# Fitting two helices to a YecA family protein

How do you bind a surface where oily side chains lie right beside charged ones? Covering the oily parts releases water, which is favorable, but covering a charge is costly unless you supply a partner for it. That is the problem at this largely helical site on a YecA family protein from Gammaproteobacteria, and we approach it with a 69-residue minibinder. Every structure here is a prediction and every binding outcome is inferred from one, with nothing measured.

Here is the target: MSERLPSSAEIDAEVRRLQLAIGASELHGSLCGWLAGGGASRPDWLAPVLADDTLPSPEPGSALDRLRAVSAAQLEDRSFGFALLLPDDDATLSARSTALFDWCRGFLGGFGLAAGAAPGLSEEGTEALADLARLAAADAQTDAEDDDAEEDAFAEIEEFVRVAVLLLHGDAALGRRHRNRLN

And here is the starting binder: MEPFLYLILKFFERAVKNGDRELAEYYKDLLIYLLKRLAKSGDDDDREFAEDMMEEVLDIYYNYFGGRQ

Predicted starting complex, target first:
């Protein structure tokens, strides 16, 4: 059974306390990119994930420690309950869309750090990564209206991102040990 | 979701061809997850497609790795 992520508010509070330059959604995206790219789930994850060795190790049991532990477990869970850390449903669609695109931006950064220069993705994995890059560059205020059709479109984009991450996790983290293409 | 479904199927088939049981099982589980959702939310054509594809995916996996459902 998948554990639940800390709330966005809990992570926002930690981001403010540590004076990080990114928001909660982008931080979670960075963590998940790191993990999906094959990075280790370590208690001292902030430094490698954000490429800043001055950052402290989260306290055991803190929201940041739980964010790492739960995210790693969700990526390994075969019920595919992996979830993106996004603002609550009562936030505006514009704010939630911005957070989703920030999440994608963080993911690309963390994934790149973990996957490194190693020969990595298949051609198919590269296409999925390119799709996420287009979302990371998107402007959230375009086309955003708070109605049922736009909420459905947002939910579809969120699910698209979620599935792309699961696909990439398989290709990068799991397939690395056995990737053996004959050419 | 259709592009990813086809893409994941390609990854699954390649993992099977390479004898990579762990990776093949991962993509099998992901395909079954997505196909079950398609069968629930889609029309009759989508449901028939999803059921047929799930059967094929399971047959491929278990015929190659020694199990059958």
């Amino acid at each position: 059974m998948s554990e639940r992520l800390p709330s966005s508010a809990e992570i926002d509070a930690e981001v403010r306390r540590l004076q990080l330059a990114i928001g909660a959604s982008e931080l979670h995206g960075s963590l998940c990119g790191w993990l999906a790219g094959g990075g280790a789930s370590r208690p001292d994850w902030l430094a490698p994930v954000l490429a800043d060795d001055t950052l402290p190790s989260p306290e055991p049991g803190s929201a940041l420690d739980r964010l790492r532990a739960v995210s790693a477990a969700q990526l390994e869970d075969r019920s595919f309950g992996f979830a993106l850390l996004l603002p609550d449903d009562d936030a505006t669609l514009s704010a939630r869309s911005t957070a989703l695109f920030d999440w994608c931006r963080g993911f690309l950064g963390g994934f790149g750090l973990a996957a490194g220069a190693a020969p990595g993705l298949s051609e198919e994995g590269t296409e999925a990564l390119a799709d996420l890059a287009r979302l990371a560059a998107a402007d959230a205020q375009t086309d955003a209206e708070d109605d049922d059709a736009e909420e459905d479109a947002f939910a579809e984009i969120e699910e698209f991102v979620r599935v792309a991450v699961l696909l990439l996790h398989g290709d990068a983290a799991l397939g690395r040990r056995h990737r053996n293409r004959l050419n | 979701m259709e592009p990813f479904l086809y893409l994941i199927l390609k990854f699954f088939e390649r993992a099977v061809k390479n004898g990579d049981r762990e990776l093949a099982e991962y993509y099998k589980d992901l395909l079954i997850y997505l196909l079950k959702r398609l069968a629930k939310s889609g029309d009759d054509d989508d449901r028939e497609f999803a059921e047929d594809m799930m059967e094929e995916v399971l047959d491929i996996y278990y015929n190659y790795f020694g199990g059958r459902q």

Each mutant carries one edit, and we compare it with the baseline, the best design so far.

## The central patch and its acidic border

We begin with Ile8Ala, in the binder's first helix, where isoleucine rests against the target's Leu167. The prediction flags a large gain in affinity. Alanine still reaches Leu167, and its neighbors adjust: the binder's Leu7 picks up the target's Ala128, and its Lys10 switches salt bridges from the target's Glu124 to Glu127. Perhaps the smaller side chain lets the helix seat better. We carry Ala8 forward in the baseline.

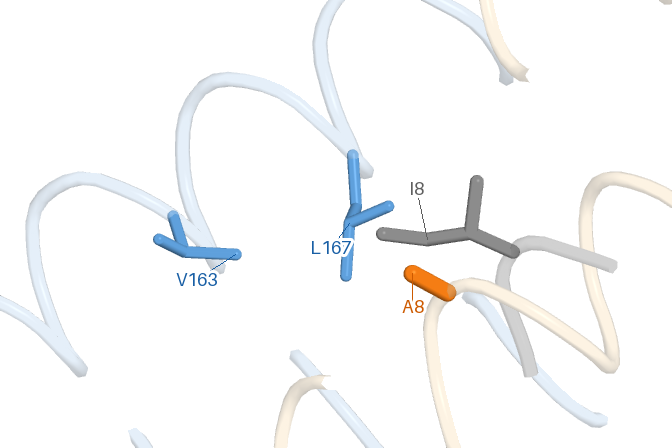
Ile8Ala beside the target's Val163 and Leu167, with the old side chain in gray, the new one in orange and target residues in blue. Here and below, any dashes link polar atoms that lie close in one sampled model; the description keeps to bonds found in a majority of the models.

Next door is Leu7Met. This leucine touches the target's Glu124, Glu127, Ala128 and Leu167. Against the baseline, the mutant is probably the weaker binder. Methionine keeps only Glu127 and Leu167, and the binder's Lys10 loses its salt bridge. Both side chains are hydrophobic, so leucine's compact, branched shape seems to matter.

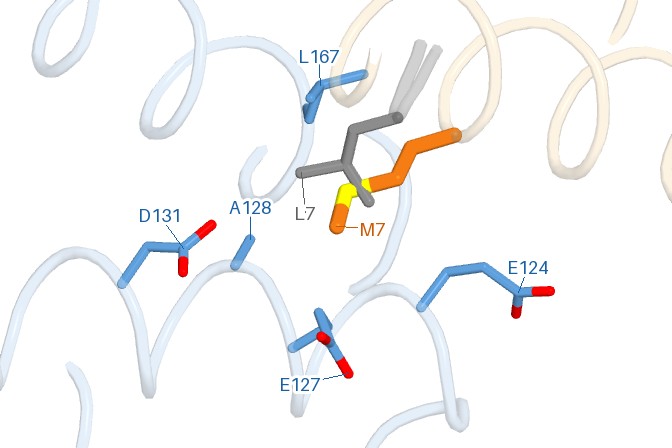
Leu7Met with the target's Glu124, Glu127, Ala128, Asp131 and Leu167.

On the second helix we have Leu30Phe, where leucine sits against the target's Phe80, Leu166 and Leu167. Predicted binding falls sharply. The ring keeps those partners and adds the target's Val163, but the binder's Leu34 loses Val163, and its Leu7 loses the target's Glu127 and Ala128. The extra bulk apparently displaces useful contacts.

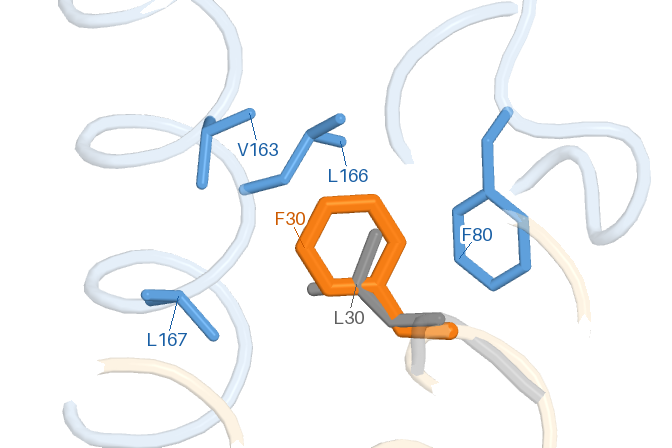
Leu30Phe among the target's Phe80, Val163, Leu166 and Leu167.

Now take Phe11His. The phenylalanine lies across the target's Glu124, Gly125, Leu167 and Asp171. This edit, we note, greatly weakens predicted affinity. Histidine retains the acids but lets go of Gly125 and Leu167. A smaller, more polar ring is presumably a poor cover for that nonpolar surface.

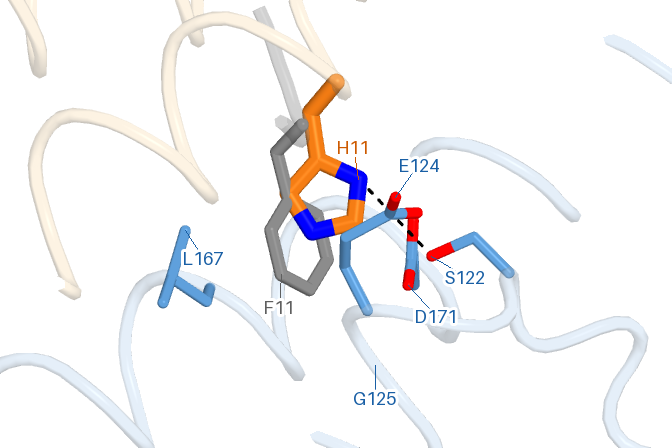
Phe11His with the target's Ser122, Glu124, Gly125, Leu167 and Asp171.

## Along the second helix

Leu34Arg replaces a leucine whose partner is the target's Val163. If we made this edit, binding would probably be badly compromised. Arginine still touches Val163 and even forms a salt bridge with the target's Glu159. That likely fails to repay the cost of bringing a charge onto a hydrophobic spot and giving up leucine's fit.

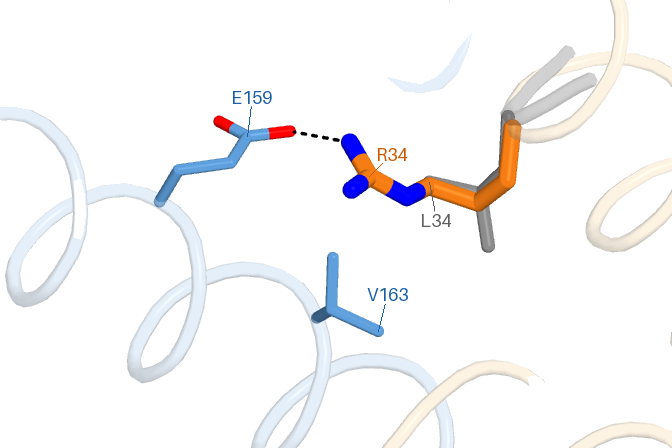
Leu34Arg beside the target's Glu159 and Val163.

In Leu23Phe, the original leucine lies against the target's Gly170. Put simply, the mutant is predicted to stick much less tightly. Phenylalanine leaves Gly170 for the target's Leu174, while the binder's Ala8 and Lys10 lose their hold on the target's Leu167 and Glu127, respectively. Glycine lets a neighboring helix come very close, and the ring may be too large for that approach.

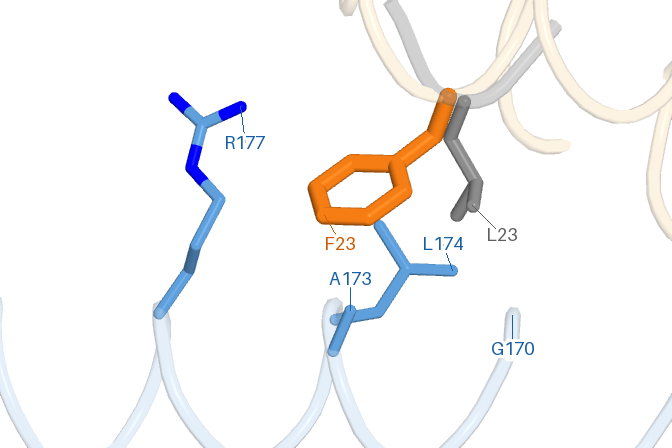
Leu23Phe near the target's Gly170, Ala173, Leu174 and Arg177.

Leu34Met returns us to the leucine on the target's Val163. Here the flag is for a possible loss of affinity. Methionine keeps Val163, but the binder's Leu7 and Ala8 both come away from the target's Leu167. The loss is milder than with arginine, which suggests that both hydrophobicity and shape count at this position.

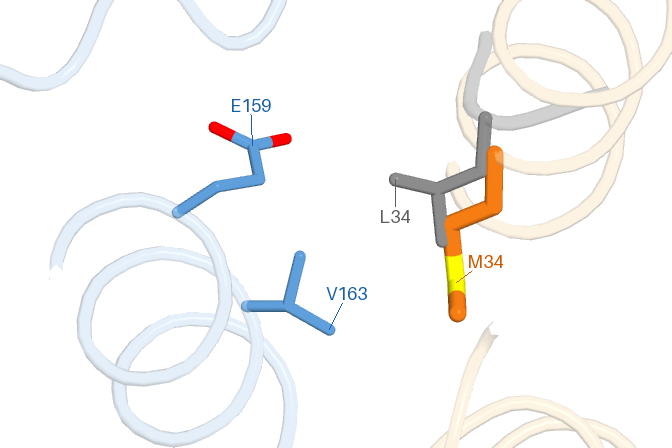
Leu34Met beside the target's Glu159 and Val163.

## Around the charged edges

Leu7Arg revisits the leucine that spans the target's Glu124, Glu127, Ala128 and Leu167. Compared with the baseline, this is probably a far weaker binder. Arginine keeps Glu127 and pairs with the target's Asp131, abandoning the rest. Like methionine, it misses Ala128, and it gives up Leu167 as well, which may explain the steeper fall.

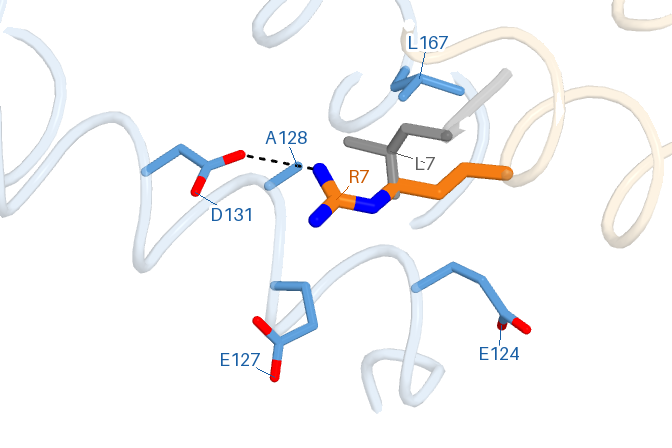
Leu7Arg with the target's Glu124, Glu127, Ala128, Asp131 and Leu167.

Asp29Val takes us opposite a target loop, where the binder's aspartate forms a salt bridge with Arg78 and touches Phe80. Binding after this edit is, tentatively, much reduced in the model. Valine keeps Phe80 but cannot pair with Arg78. The lost bridge is the likely cause, though valine is also less at home in a helix than many hydrophobic residues.

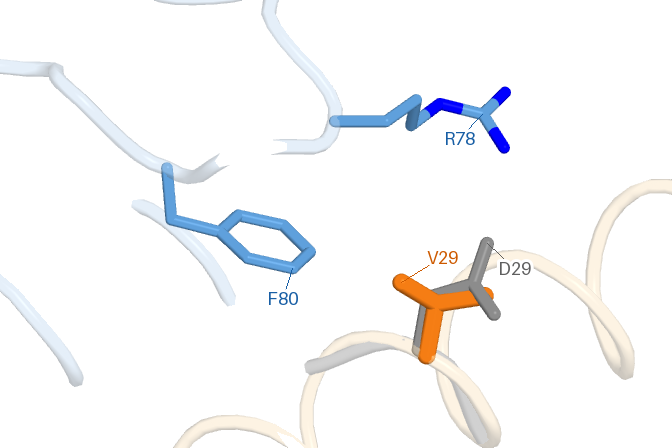
Asp29Val facing the target's Arg78 and Phe80.

With Phe11Arg, we are back at the ring covering the target's Glu124, Gly125, Leu167 and Asp171. Note that predicted affinity weakens greatly. Arginine touches the target's Ser122 and Glu124 and forms a salt bridge with Asp171. Yet it loses Gly125 and Leu167, just as histidine does, so covering them appears to be worth more than matching the nearby charge.

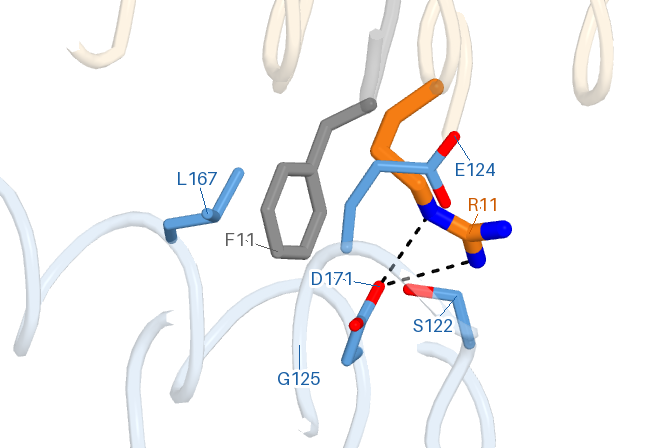
Phe11Arg with the target's Ser122, Glu124, Gly125, Leu167 and Asp171.

## The periphery of the interface

Leu35Ser alters a second-helix residue with no lasting contact to the target. Were we to make it, binding would probably be about the same. Serine finds no partner either, and a new backbone-mediated hydrogen bond between the binder's Glu25 and the target's Arg78 makes no evident difference. We keep the baseline.

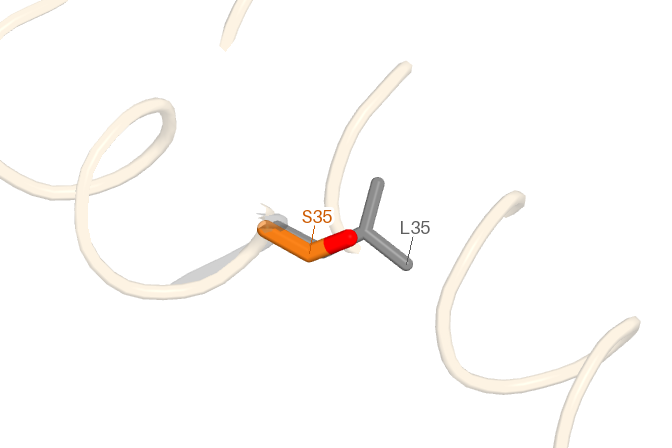
Leu35Ser, with no target residue near enough to draw.

Lys10Arg concerns the first-helix lysine that leans on the target's Glu124 and forms a salt bridge with Glu127. In plain terms, the binder is expected to stick more tightly. Arginine keeps both interactions. Elsewhere, the binder's Tyr27 gains a hydrogen bond to the target's Asp171, and its Leu7 loses the target's Glu127. Arginine's broad, flat charged group may engage the acid better, although the contacts alone do not settle the reason. The baseline now carries Ala8 and Arg10.

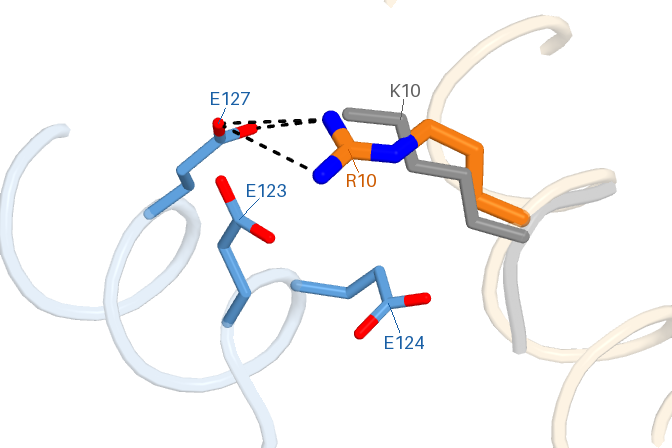
Lys10Arg beside the target's Glu123, Glu124 and Glu127.

Pro3His sits at the start of the first helix, where proline has no persistent target partner. The model flags a possible drop in affinity. Histidine reaches the target's Glu127 and hydrogen bonds to Asp131, but the binder's Leu7 loses the target's Ala128 and its Ala8 loses Leu167. The new outer contacts may draw the helix from its seat, or proline may help organize the first turn.

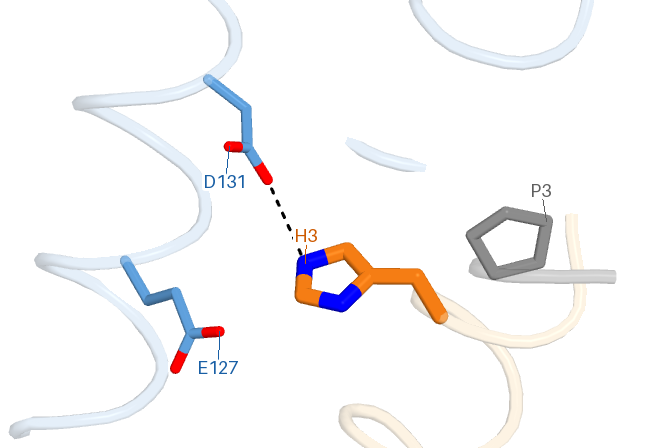
Pro3His near the target's Glu127 and Asp131.

Arg21Glu reverses a charge on the second helix, at a residue that does not consistently touch the target. Beside the baseline, it is probably an equally good binder. Glutamate also stays clear of the target, which likely explains the tolerance, and the binder's Tyr33 adds contact with the target's Arg162 to no apparent benefit. Arg21 stays.

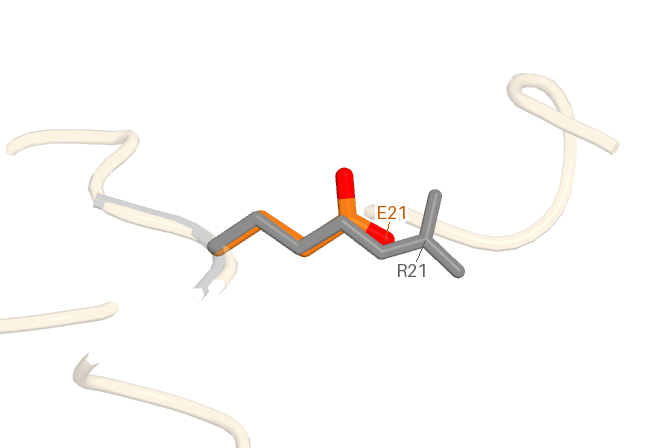
Arg21Glu, shown without target residues because none is close enough.

Phe4Asn removes a first-helix ring that meets the target's Glu159, Phe160 and Val163. Predicted binding is, tentatively, unchanged. Asparagine keeps Phe160 and Val163. Elsewhere, the binder's Glu22 gains a hydrogen bond to the target's His178, while its Tyr27 loses the recently gained one to the target's Asp171. Either the ring contributes little or these changes offset one another. The baseline keeps Phe4.

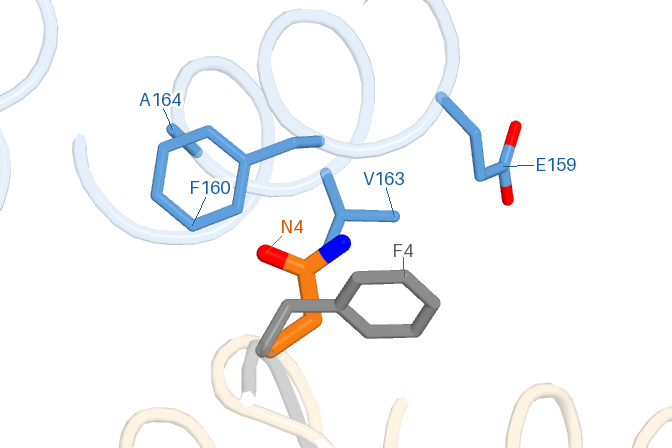
Phe4Asn with the target's Glu159, Phe160, Val163 and Ala164.

Ala39Met enlarges a second-helix residue that has no regular contact with the target. We note that predicted affinity is left essentially as it is. Methionine makes no lasting contact either, so the added bulk presumably lies outside the interface. We retain Ala39.

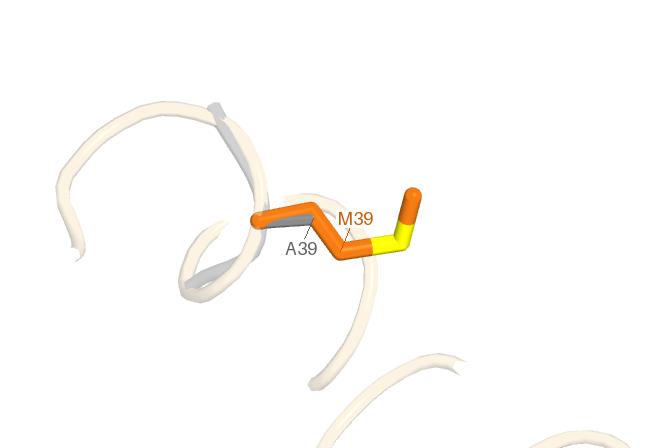
Ala39Met, with no target residue within drawing range.

## The interface as a whole

The best design combines Ile8Ala and Lys10Arg. It has a confidently modelled interface and is predicted to bind far better than the starting binder.

Here is its sequence: MEPFLYLALRFFERAVKNGDRELAEYYKDLLIYLLKRLAKSGDDDDREFAEDMMEEVLDIYYNYFGGRQ

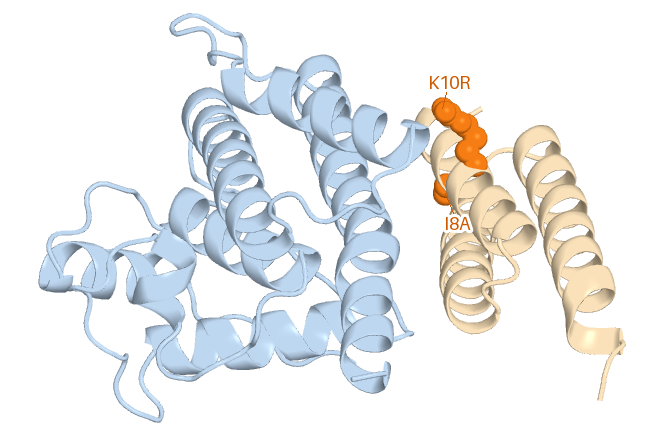
The whole final complex, with the target in pale blue, the binder in pale orange and the side chains that differ from the start as orange spheres.

So what does this target want? The predictions favor a closely fitted hydrophobic center over the target's Phe80, Val163, Leu166, Leu167 and Gly170. On the binder, that means a small alanine at position 8, phenylalanine at 11, and leucines at 7, 23, 30 and 34. The binder's Tyr26, Tyr27 and Tyr33 add ring contacts and hydrogen bonds, though no mutant tests them.

Around that center, the predictions favor complementary charges: arginine at binder position 10 for the target's Glu127, and aspartate at 29 for the target's Arg78. The binder's Arg14 and Arg37, also untested, pair with the target's Glu124 and Glu159, respectively. Binder positions 4, 21, 35 and 39 tolerate the replacements tried, whereas position 3 does better with proline than histidine.

The predictions argue against larger rings at binder positions 23 and 30, methionine at 7 and 34, and histidine at 11. Above all, they discourage trading a well-fitted hydrophobic residue for a salt bridge: arginine at 7, 11 or 34 finds an acid on the target, and each time the modelled binding is much worse.